User: An arginine on a helix, flanked by hydrophobic residues and a glutamate, marks this site on the ParE-like toxin domain-containing protein from Acidithiobacillus caldus. What does an antibody Fv need there?

The target sequence is: MCILPHAALRKKAENALLGIIRDGQPYTAFSGKRMGYDRRIISVPIGRGWRLLLKEREDKSKVVLSLLSHESYNRARPR

The starting design is: VH: EVQLVESGGGLVQPGGSLRLSCAASGFNPNLSTVHWVRQAPGKGLEWVAATYVLFGFTTYADSVKGRFTISADTSKNTAYLQMNSLRAEDTAVYYCARSEGFFSLLILYWGQGTLVTVSS VL: DIQMTQSPSSLSASVGDRVTITCRASQSIDDYLAWYQQKPGKAPKLLIYSASTLQSGVPSRFSGSRSGTDFTLTISSLQPEDFATYYCQQYDDGVTFGQGTKVEIK

Predicted structure:
């Protein structure tokens, strides 16, 4: 992990996380999408430069993987 | 009621190492950011490090980057600060502090502090 | 890196005085500014967050305001228990404290 976003983006990330994990809202309500390289991974855009990554477990619960800048997100994509 | 208790302070020689602990009670460890904040004798507050406990993301002040490591053990509800290559200017009272929320940096709770003295 | 310049570094005042303490941020931090009170031998205590929102249990004589990158803590009528050191803290990008303002009995 490289750089944390500033407070407004951190608040957006927290709102998305709570909406999805605690409140059961669909990740698409936050413009999230499943990743092609691993369909269990959901990427939620946070502003223009950040992604919140979630992993869907077998029981359909979701857990936080990371909050990454676009630069870090592109480096973390599989080979 | 939230309580934070630091321990592990003491006297250490320059170049030495020390590990601070912060035991917490009264809050959900996954819903907080942990900070270490230090205060040199007679001086102001200086932020040292933070970890976002839920996914272990860490940040450090430039003055300690590469020498200090913050970590947390949620099963013990305890945070740590591993301090290596200590210098005289690291002498301070070290406070454990916590924010509420997954990503918040607003400090709400403080421990009472533990003194670290780095001296020959 | 965001620097917080706090002034004055100390002041002397009497009970009943209006006290004003200022912090200036080196860049925009929106309203992500908190004020803390610290008494000798004690940990800091949160007074104000979001620049102007009073923390629960804090007396109404404390108030905070913002003009651009300038932030002000005001104590409208100083009480004996208000003699302490005050710090601002930005929490927009990382965490940075001002250097503190010691409020002493005149």
């Amino acid at each position: 992990m490289c750089i944390l976003p500033h407070a407004a983006l951190r608040k957006k990330a927290e709102n998305a996380l709570l909406g999805i994990i605690r409140d059961g809202q669909p990740y698409t309500a936050f413009s999230g999408k499943r990743m092609g390289y691993d369909r269990r991974i959901i990427s939620v855009p946070i502003g223009r430069g950040w992604r919140l990554l979630l992993k869907e477990r077998e029981d359909k619960s979701k857990v936080v993987l990371s909050l990454l800048s676009h630069e870090s997100y592109n480096r973390a994509r599989p080979r | 009621e939230v309580q934070l208790v630091e321990s592990g302070g003491g006297l250490v020689q320059p170049g030495g190492s020390l590990r601070l602990s912060c035991a917490a009670s009264g809050f959900n460890p996954n819903l907080s950011t942990v900070h270490w904040v230090r205060q040199a004798p007679g001086k102001g507050l200086e932020w040292v490090a933070a970890t976002y406990v839920l996914f272990g993301f860490t940040t450090y002040a430039d003055s300690v980057k590469g020498r200090f490591t913050i970590s947390a053990d949620t099963s013990k509800n305890t945070a740590y600060l591993q301090m290596n290559s200590l210098r005289a200017e690291d002498t301070a009272v070290y406070y454990c502090a916590r924010s509420e929320g997954f990503f918040s940096l607003l400090i709400l709770y403080w421990g009472q502090g533990t003194l670290v003295t780095v001296s020959s | 890196d965001i620097q917080m310049t706090q002034s004055p570094s100390s002041l002397s005042a009497s009970v009943g005085d209006r006290v004003t303490i200022t912090c200036r941020a080196s860049q925009s931090i929106d309203d992500y500014l908190a004020w803390y009170q610290q008494k000798p031998g004690k940990a800091p205590k949160l007074l104000i967050y979001s620049a102007s929102t009073l923390q629960s249990g804090v007396p109404s004589r404390f108030s905070g305001s913002r003009s651009g990158t300038d932030f002000t803590l005001t104590i409208s009528s100083l009480q004996p228990e208000d003699f302490a050191t005050y710090y601002c803290q930005q929490y927009d990008d990382g965490v940075t404290f001002g250097q503190g303002t010691k409020v002493e009995i005149k």

Reply: Every structure and outcome here is a prediction, with no measured affinity behind it. H: and L: mark the antibody's heavy and light chains, and unprefixed residues are the target's. Numbering is sequential along each chain. Each trial modifies the incumbent, the best design so far.

User: What does H:Leu54Ile do in CDR-H2?

Reply: It ranks about the same, so the incumbent stays. Leucine grazes Leu17 and Val64, while isoleucine rests against Val64. Either isomer seems to suit this hydrophobic spot.

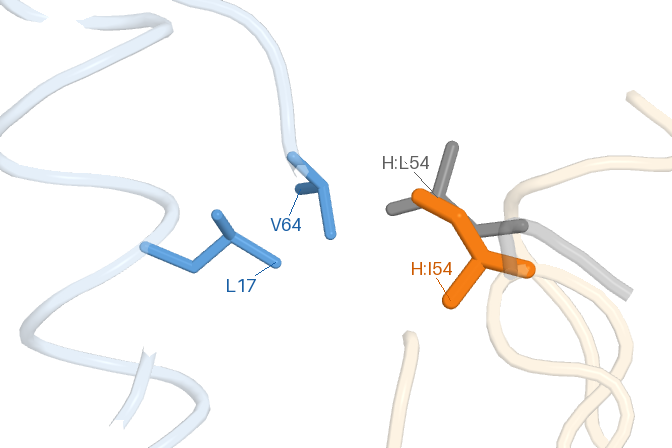
H:Leu54Ile near Leu17 and Val64, with the old side chain gray, the new one orange and target residues blue. Each close-up shows one of several predicted models, with close polar atoms joined by dashes; the text counts only contacts that most of the models share.

User: And H:Phe103Trp in CDR-H3?

Reply: That ranks worse. Phenylalanine lies against Arg10, Ala13, Glu14 and Leu67, and its backbone hydrogen-bonds to Arg10 and Glu14. The variant cannot be placed reliably, but tryptophan may be too bulky here.

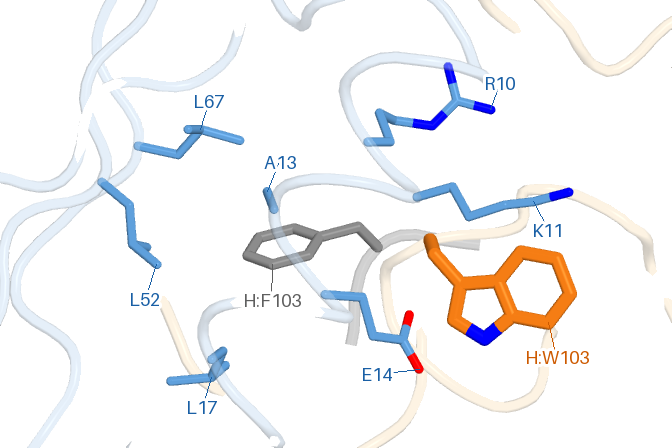
H:Phe103Trp overlaid on the incumbent's pose, near Arg10, Ala13, Glu14 and Leu67.

User: What about H:Phe55Tyr, H:Gly101Lys and L:Tyr32Trp together?

Reply: This design is far less likely to bind, by the model. In the incumbent, H:Phe55 covers Val64 and Leu67, H:Gly101 skims Glu14, and L:Tyr32 meets Ala7. All three changes add bulk, but without a dependable pose none can be singled out.

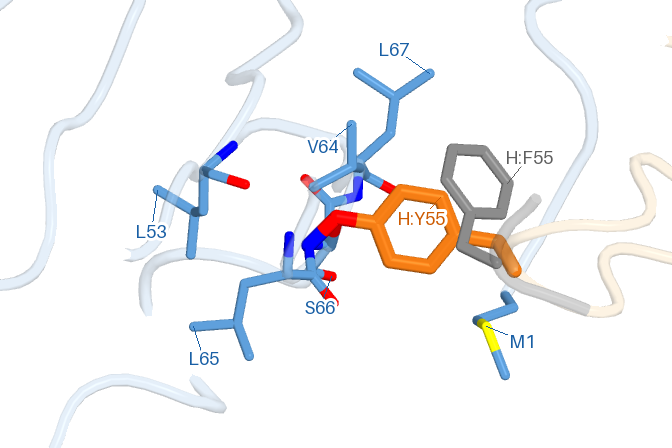
H:Phe55Tyr near Val64, Ser66 and Leu67.

User: How does H:Phe57Trp fare with L:Tyr32Met?

Reply: It ranks far lower. The original rings touch Met1, Cys2 and Ile3 from the heavy chain and Ala7 from the light. Enlarging one ring or removing the other could spoil that fit, though the new arrangement is uncertain.

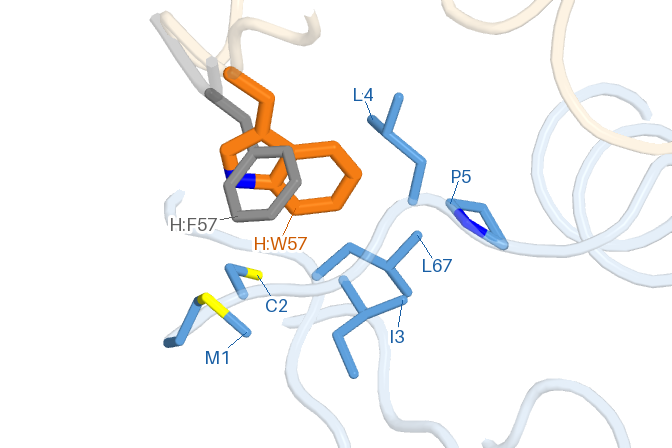
H:Phe57Trp near Met1, Cys2, Ile3 and Leu67.

User: And H:Phe57Leu with L:Asp92Leu?

Reply: The pair is computed to be strongly unfavorable, and no clear pose emerges. Besides removing the ring at the target's N-terminus, it alters a CDR-L3 residue that hydrogen-bonds to Ala7 and Arg10. Leucine cannot reproduce the aspartate side chain's bond to the Ala7 backbone, which may contribute.

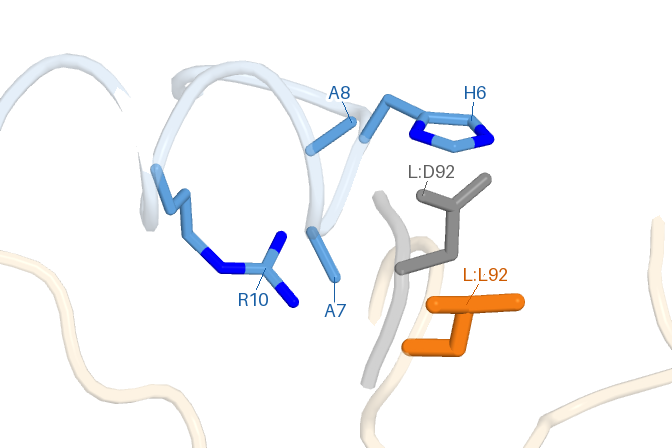
L:Asp92Leu near His6, Ala7 and Arg10.

User: What does H:Leu31Tyr do in CDR-H1?

Reply: It ranks higher and becomes the incumbent. Leucine has no consistent target contact, whereas tyrosine hydrogen-bonds to Glu14. Its longer reach and hydroxyl probably give that carboxylate an extra partner.

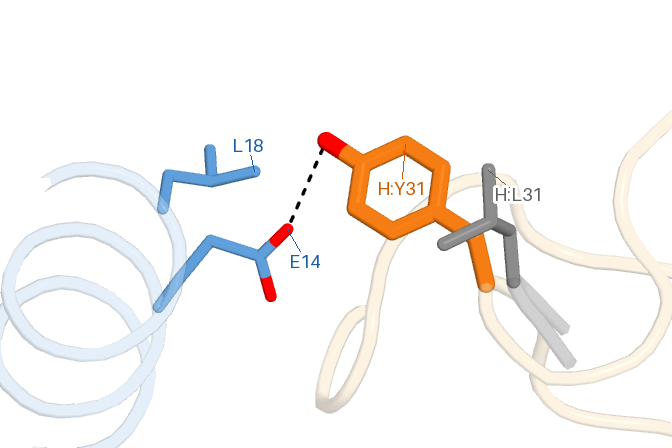
H:Leu31Tyr near Glu14 and Leu18.

User: And H:Thr58Ser in CDR-H2?

Reply: This is expected to hurt, so threonine stays. Neither residue steadily touches the target, and the contacts leave the result unexplained.

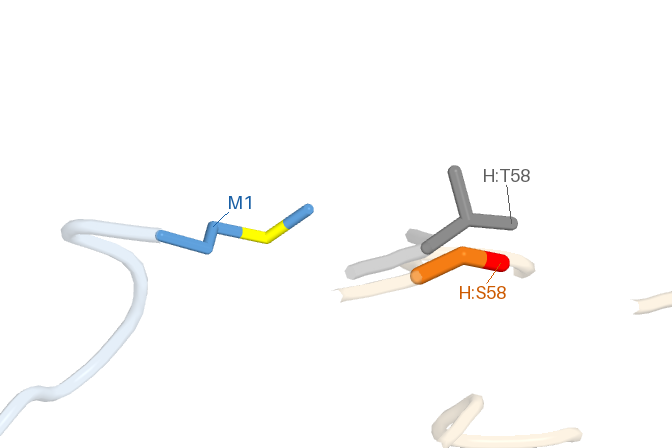
H:Thr58Ser near Met1.

User: What about H:Gly101Asp plus H:Leu105Phe in CDR-H3?

Reply: They rank far worse. The glycine sits at the edge of Glu14, and the leucine leans on Arg10. Aspartate might repel Glu14, or phenylalanine crowd Arg10, but there is no reliable pose to check.

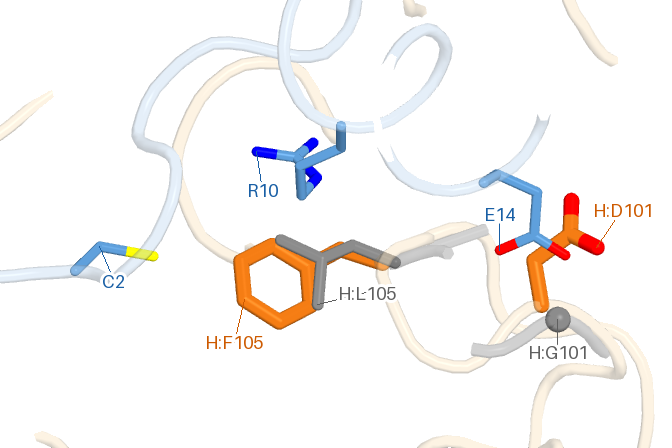
H:Gly101Asp and H:Leu105Phe overlaid on the incumbent's pose, near Cys2, Arg10 and Glu14.

User: How do H:Tyr31His, H:Phe103Lys and L:Asp92Glu fare?

Reply: By the model, binding becomes much less likely. The replaced residues supply a bond to Glu14, a ring against the helix, Leu4 and Leu67, and bonds to Ala7 and Arg10. The new contacts are unresolved; burying lysine's charge among hydrophobic residues is one plausible cost.

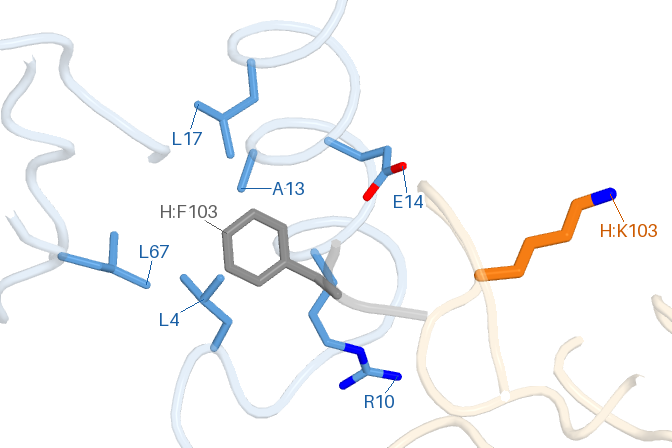
H:Phe103Lys overlaid on the incumbent's pose, near Leu4, Arg10, Glu14 and Leu67.

User: And L:Tyr91Lys in CDR-L3?

Reply: It ranks lower. Both residues bond to Arg10 through their backbone, so the contacts do not explain it. The ring may support neighboring loops, or a positive charge may sit poorly near arginine.

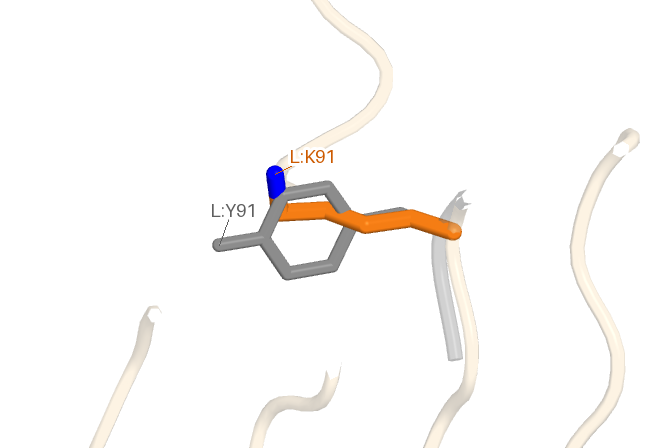
L:Tyr91Lys, with no target residue close enough to draw.

User: What happens with H:Phe57Asn and L:Asp93Ala?

Reply: They are computed to be favorable, and both carry forward. Where phenylalanine lies against Ile3 and Leu67, asparagine still touches Leu67 and hydrogen-bonds to the backbones of Cys2 and Leu67. L:Asp93 rests on Pro5, while alanine only brushes Pro5 and His6.

Nearby, H:Tyr52 gains a bond to the Leu4 backbone and contact with Leu67, and H:Thr59 meets Ile3, although H:Phe103 loses its bond to Arg10. An amide plausibly suits exposed backbone, but neither change is tested alone.

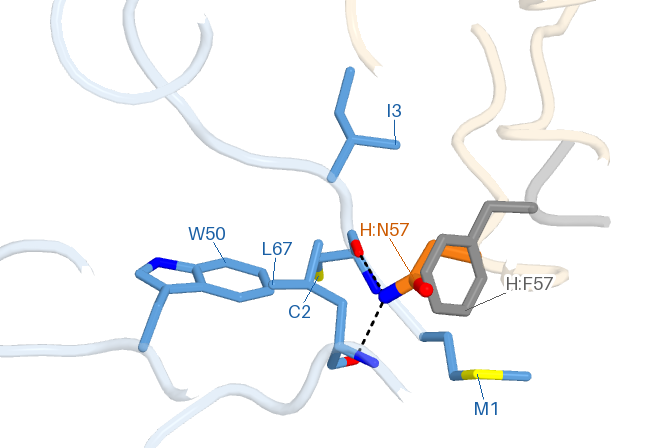
H:Phe57Asn near Cys2, Ile3 and Leu67.

User: What does H:Leu54Ile do on this background?

Reply: The ranking is again essentially unchanged, and leucine stays. Both side chains sit against Val64.

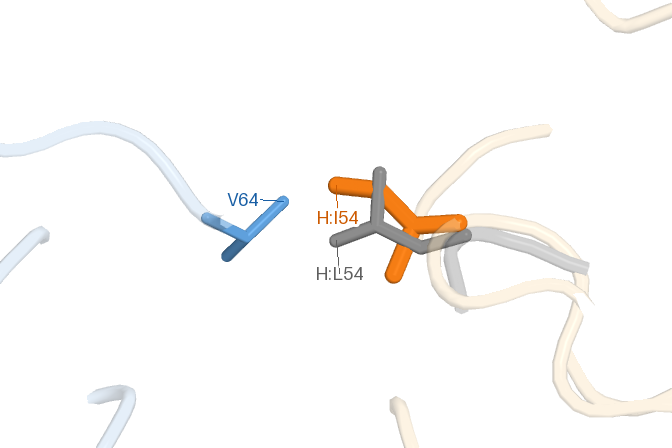
H:Leu54Ile near Val64.

User: And H:Asn57Ser, H:Phe103Leu and L:Tyr91Trp?

Reply: Together they are expected to hurt. Serine touches Ile3 but lacks asparagine's two bonds, perhaps because it is shorter. H:Leu103 gives up packing with Glu14 and Leu17 while regaining the backbone bond to Arg10, and L:Trp91 keeps its own. H:Tyr52 also trades Leu4 and Leu67 for Arg10, so the cost could be shared.

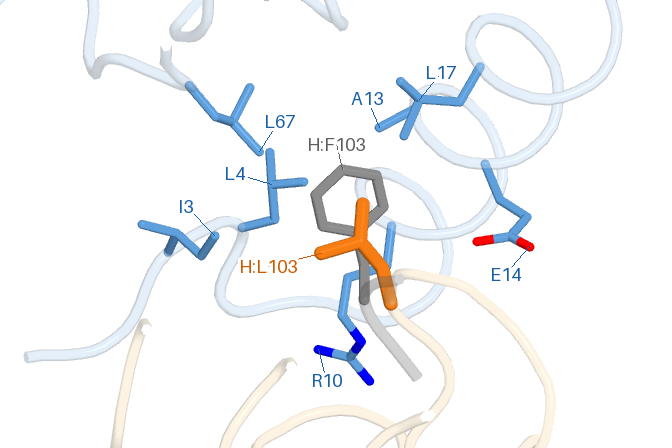
H:Phe103Leu near Leu4, Arg10, Glu14, Leu17 and Leu67.

User: How does H:Thr58Ser fare now?

Reply: It ranks about level with the incumbent, which stays. Either residue just brushes Met1, Cys2 and Ile3, so threonine's methyl seems to matter little on this background.

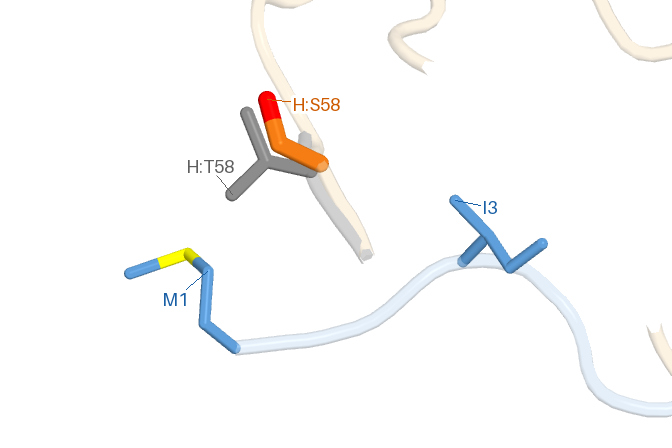
H:Thr58Ser near Met1 and Ile3.

User: What about H:Asn57Gly, H:Leu108Glu and L:Ala93Asp?

Reply: That combination ranks far lower. Glycine forfeits the bonds to Cys2 and Leu67 and merely skims the N-terminus. H:Tyr52 leaves Leu67 and H:Phe55 leaves Ser66, though H:Phe103 recovers its Arg10 bond. Before and after, H:108 has no steady target contact and L:93 grazes Pro5 and His6. The missing amide is a likely cost, but the added charges may matter too.

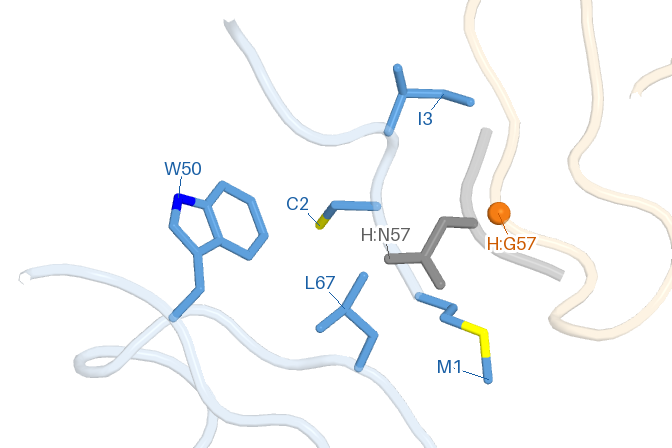
H:Asn57Gly near Met1, Cys2, Ile3 and Leu67.

User: And H:Phe102Ile with L:Ala93Leu?

Reply: This is computed to be very unfavorable. In CDR-H3, isoleucine keeps phenylalanine's contacts with Glu14, Leu17 and Leu18, and L:Leu93 settles against His6. However, H:Tyr31 and H:Phe103 both lose their bonds to Glu14. The ring may help position that glutamate, though the trial does not isolate it.

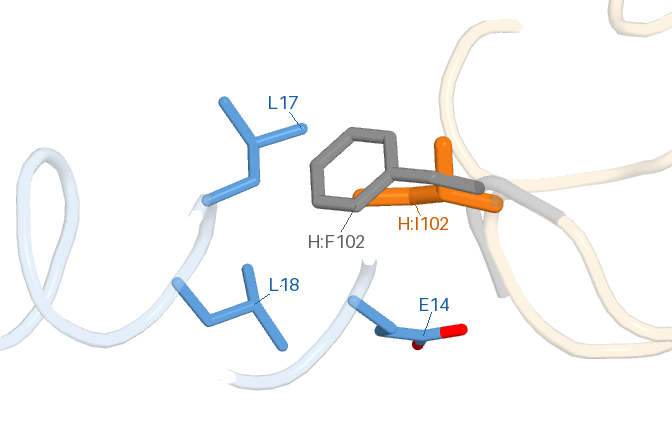
H:Phe102Ile near Glu14, Leu17 and Leu18.

User: What do H:Val34Ala, L:Ala93Tyr and L:Gly94Tyr do?

Reply: The design is more likely to bind, by the model, and becomes the incumbent. The two small CDR-L3 residues hardly reach the target, whereas L:Tyr93 covers Pro5 and His6, and L:Tyr94 covers Ile3 and Pro5 and bonds backbone to backbone with Pro5. H:Asn57 adds contact with Met1 and Ile3, and H:Thr58 gains a backbone bond to Met1.

Aromatic rings often stack well on proline, which may explain the gain. H:34 has no steady target contact either way, but an indirect contribution remains possible.

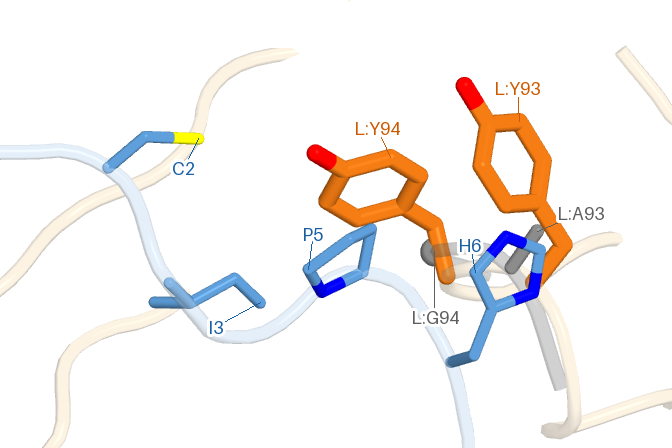
L:Gly94Tyr and L:Ala93Tyr near Ile3, Pro5 and His6.

User: Which design is best overall, and what does this target want?

Reply: The best carries H:Leu31Tyr, H:Val34Ala, H:Phe57Asn, L:Asp93Tyr and L:Gly94Tyr. It ranks far better than the start, with a confidently predicted interface.

Its sequence is: VH: EVQLVESGGGLVQPGGSLRLSCAASGFNPNYSTAHWVRQAPGKGLEWVAATYVLFGNTTYADSVKGRFTISADTSKNTAYLQMNSLRAEDTAVYYCARSEGFFSLLILYWGQGTLVTVSS VL: DIQMTQSPSSLSASVGDRVTITCRASQSIDDYLAWYQQKPGKAPKLLIYSASTLQSGVPSRFSGSRSGTDFTLTISSLQPEDFATYYCQQYDYYVTFGQGTKVEIK

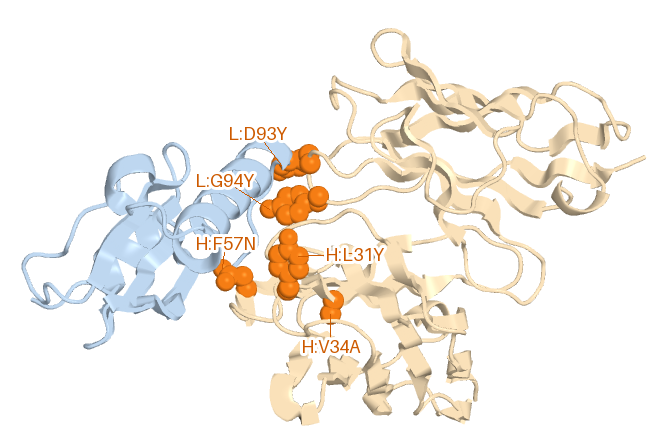
The whole final complex, with the target pale blue, the binder pale orange and side chains that differ from the start as orange spheres.

At the helix, the predictions favor phenylalanines at H:102 and H:103, which cover hydrophobic surface while their backbones bond to Glu14, and a tyrosine at H:31 that reaches the same glutamate. Arg10 takes backbone bonds from L:Tyr91 and L:Asp92, with H:Leu105 alongside. Around Val64 and Leu67, they favor keeping H:Phe55 and accept leucine or isoleucine at H:54.

Along the N-terminal loop, they favor partners for the target's backbone, notably H:Asn57 and H:Tyr52, and tyrosines at L:93 and L:94 around Pro5, although that evidence comes from combined changes.

They disfavor tryptophan at H:103 and lysine at L:91. Less certainly, since other changes come with them, they also disfavor charge at H:101 or H:103, replacing L:Asp92, shortening H:Asn57 and losing either CDR-H3 phenylalanine.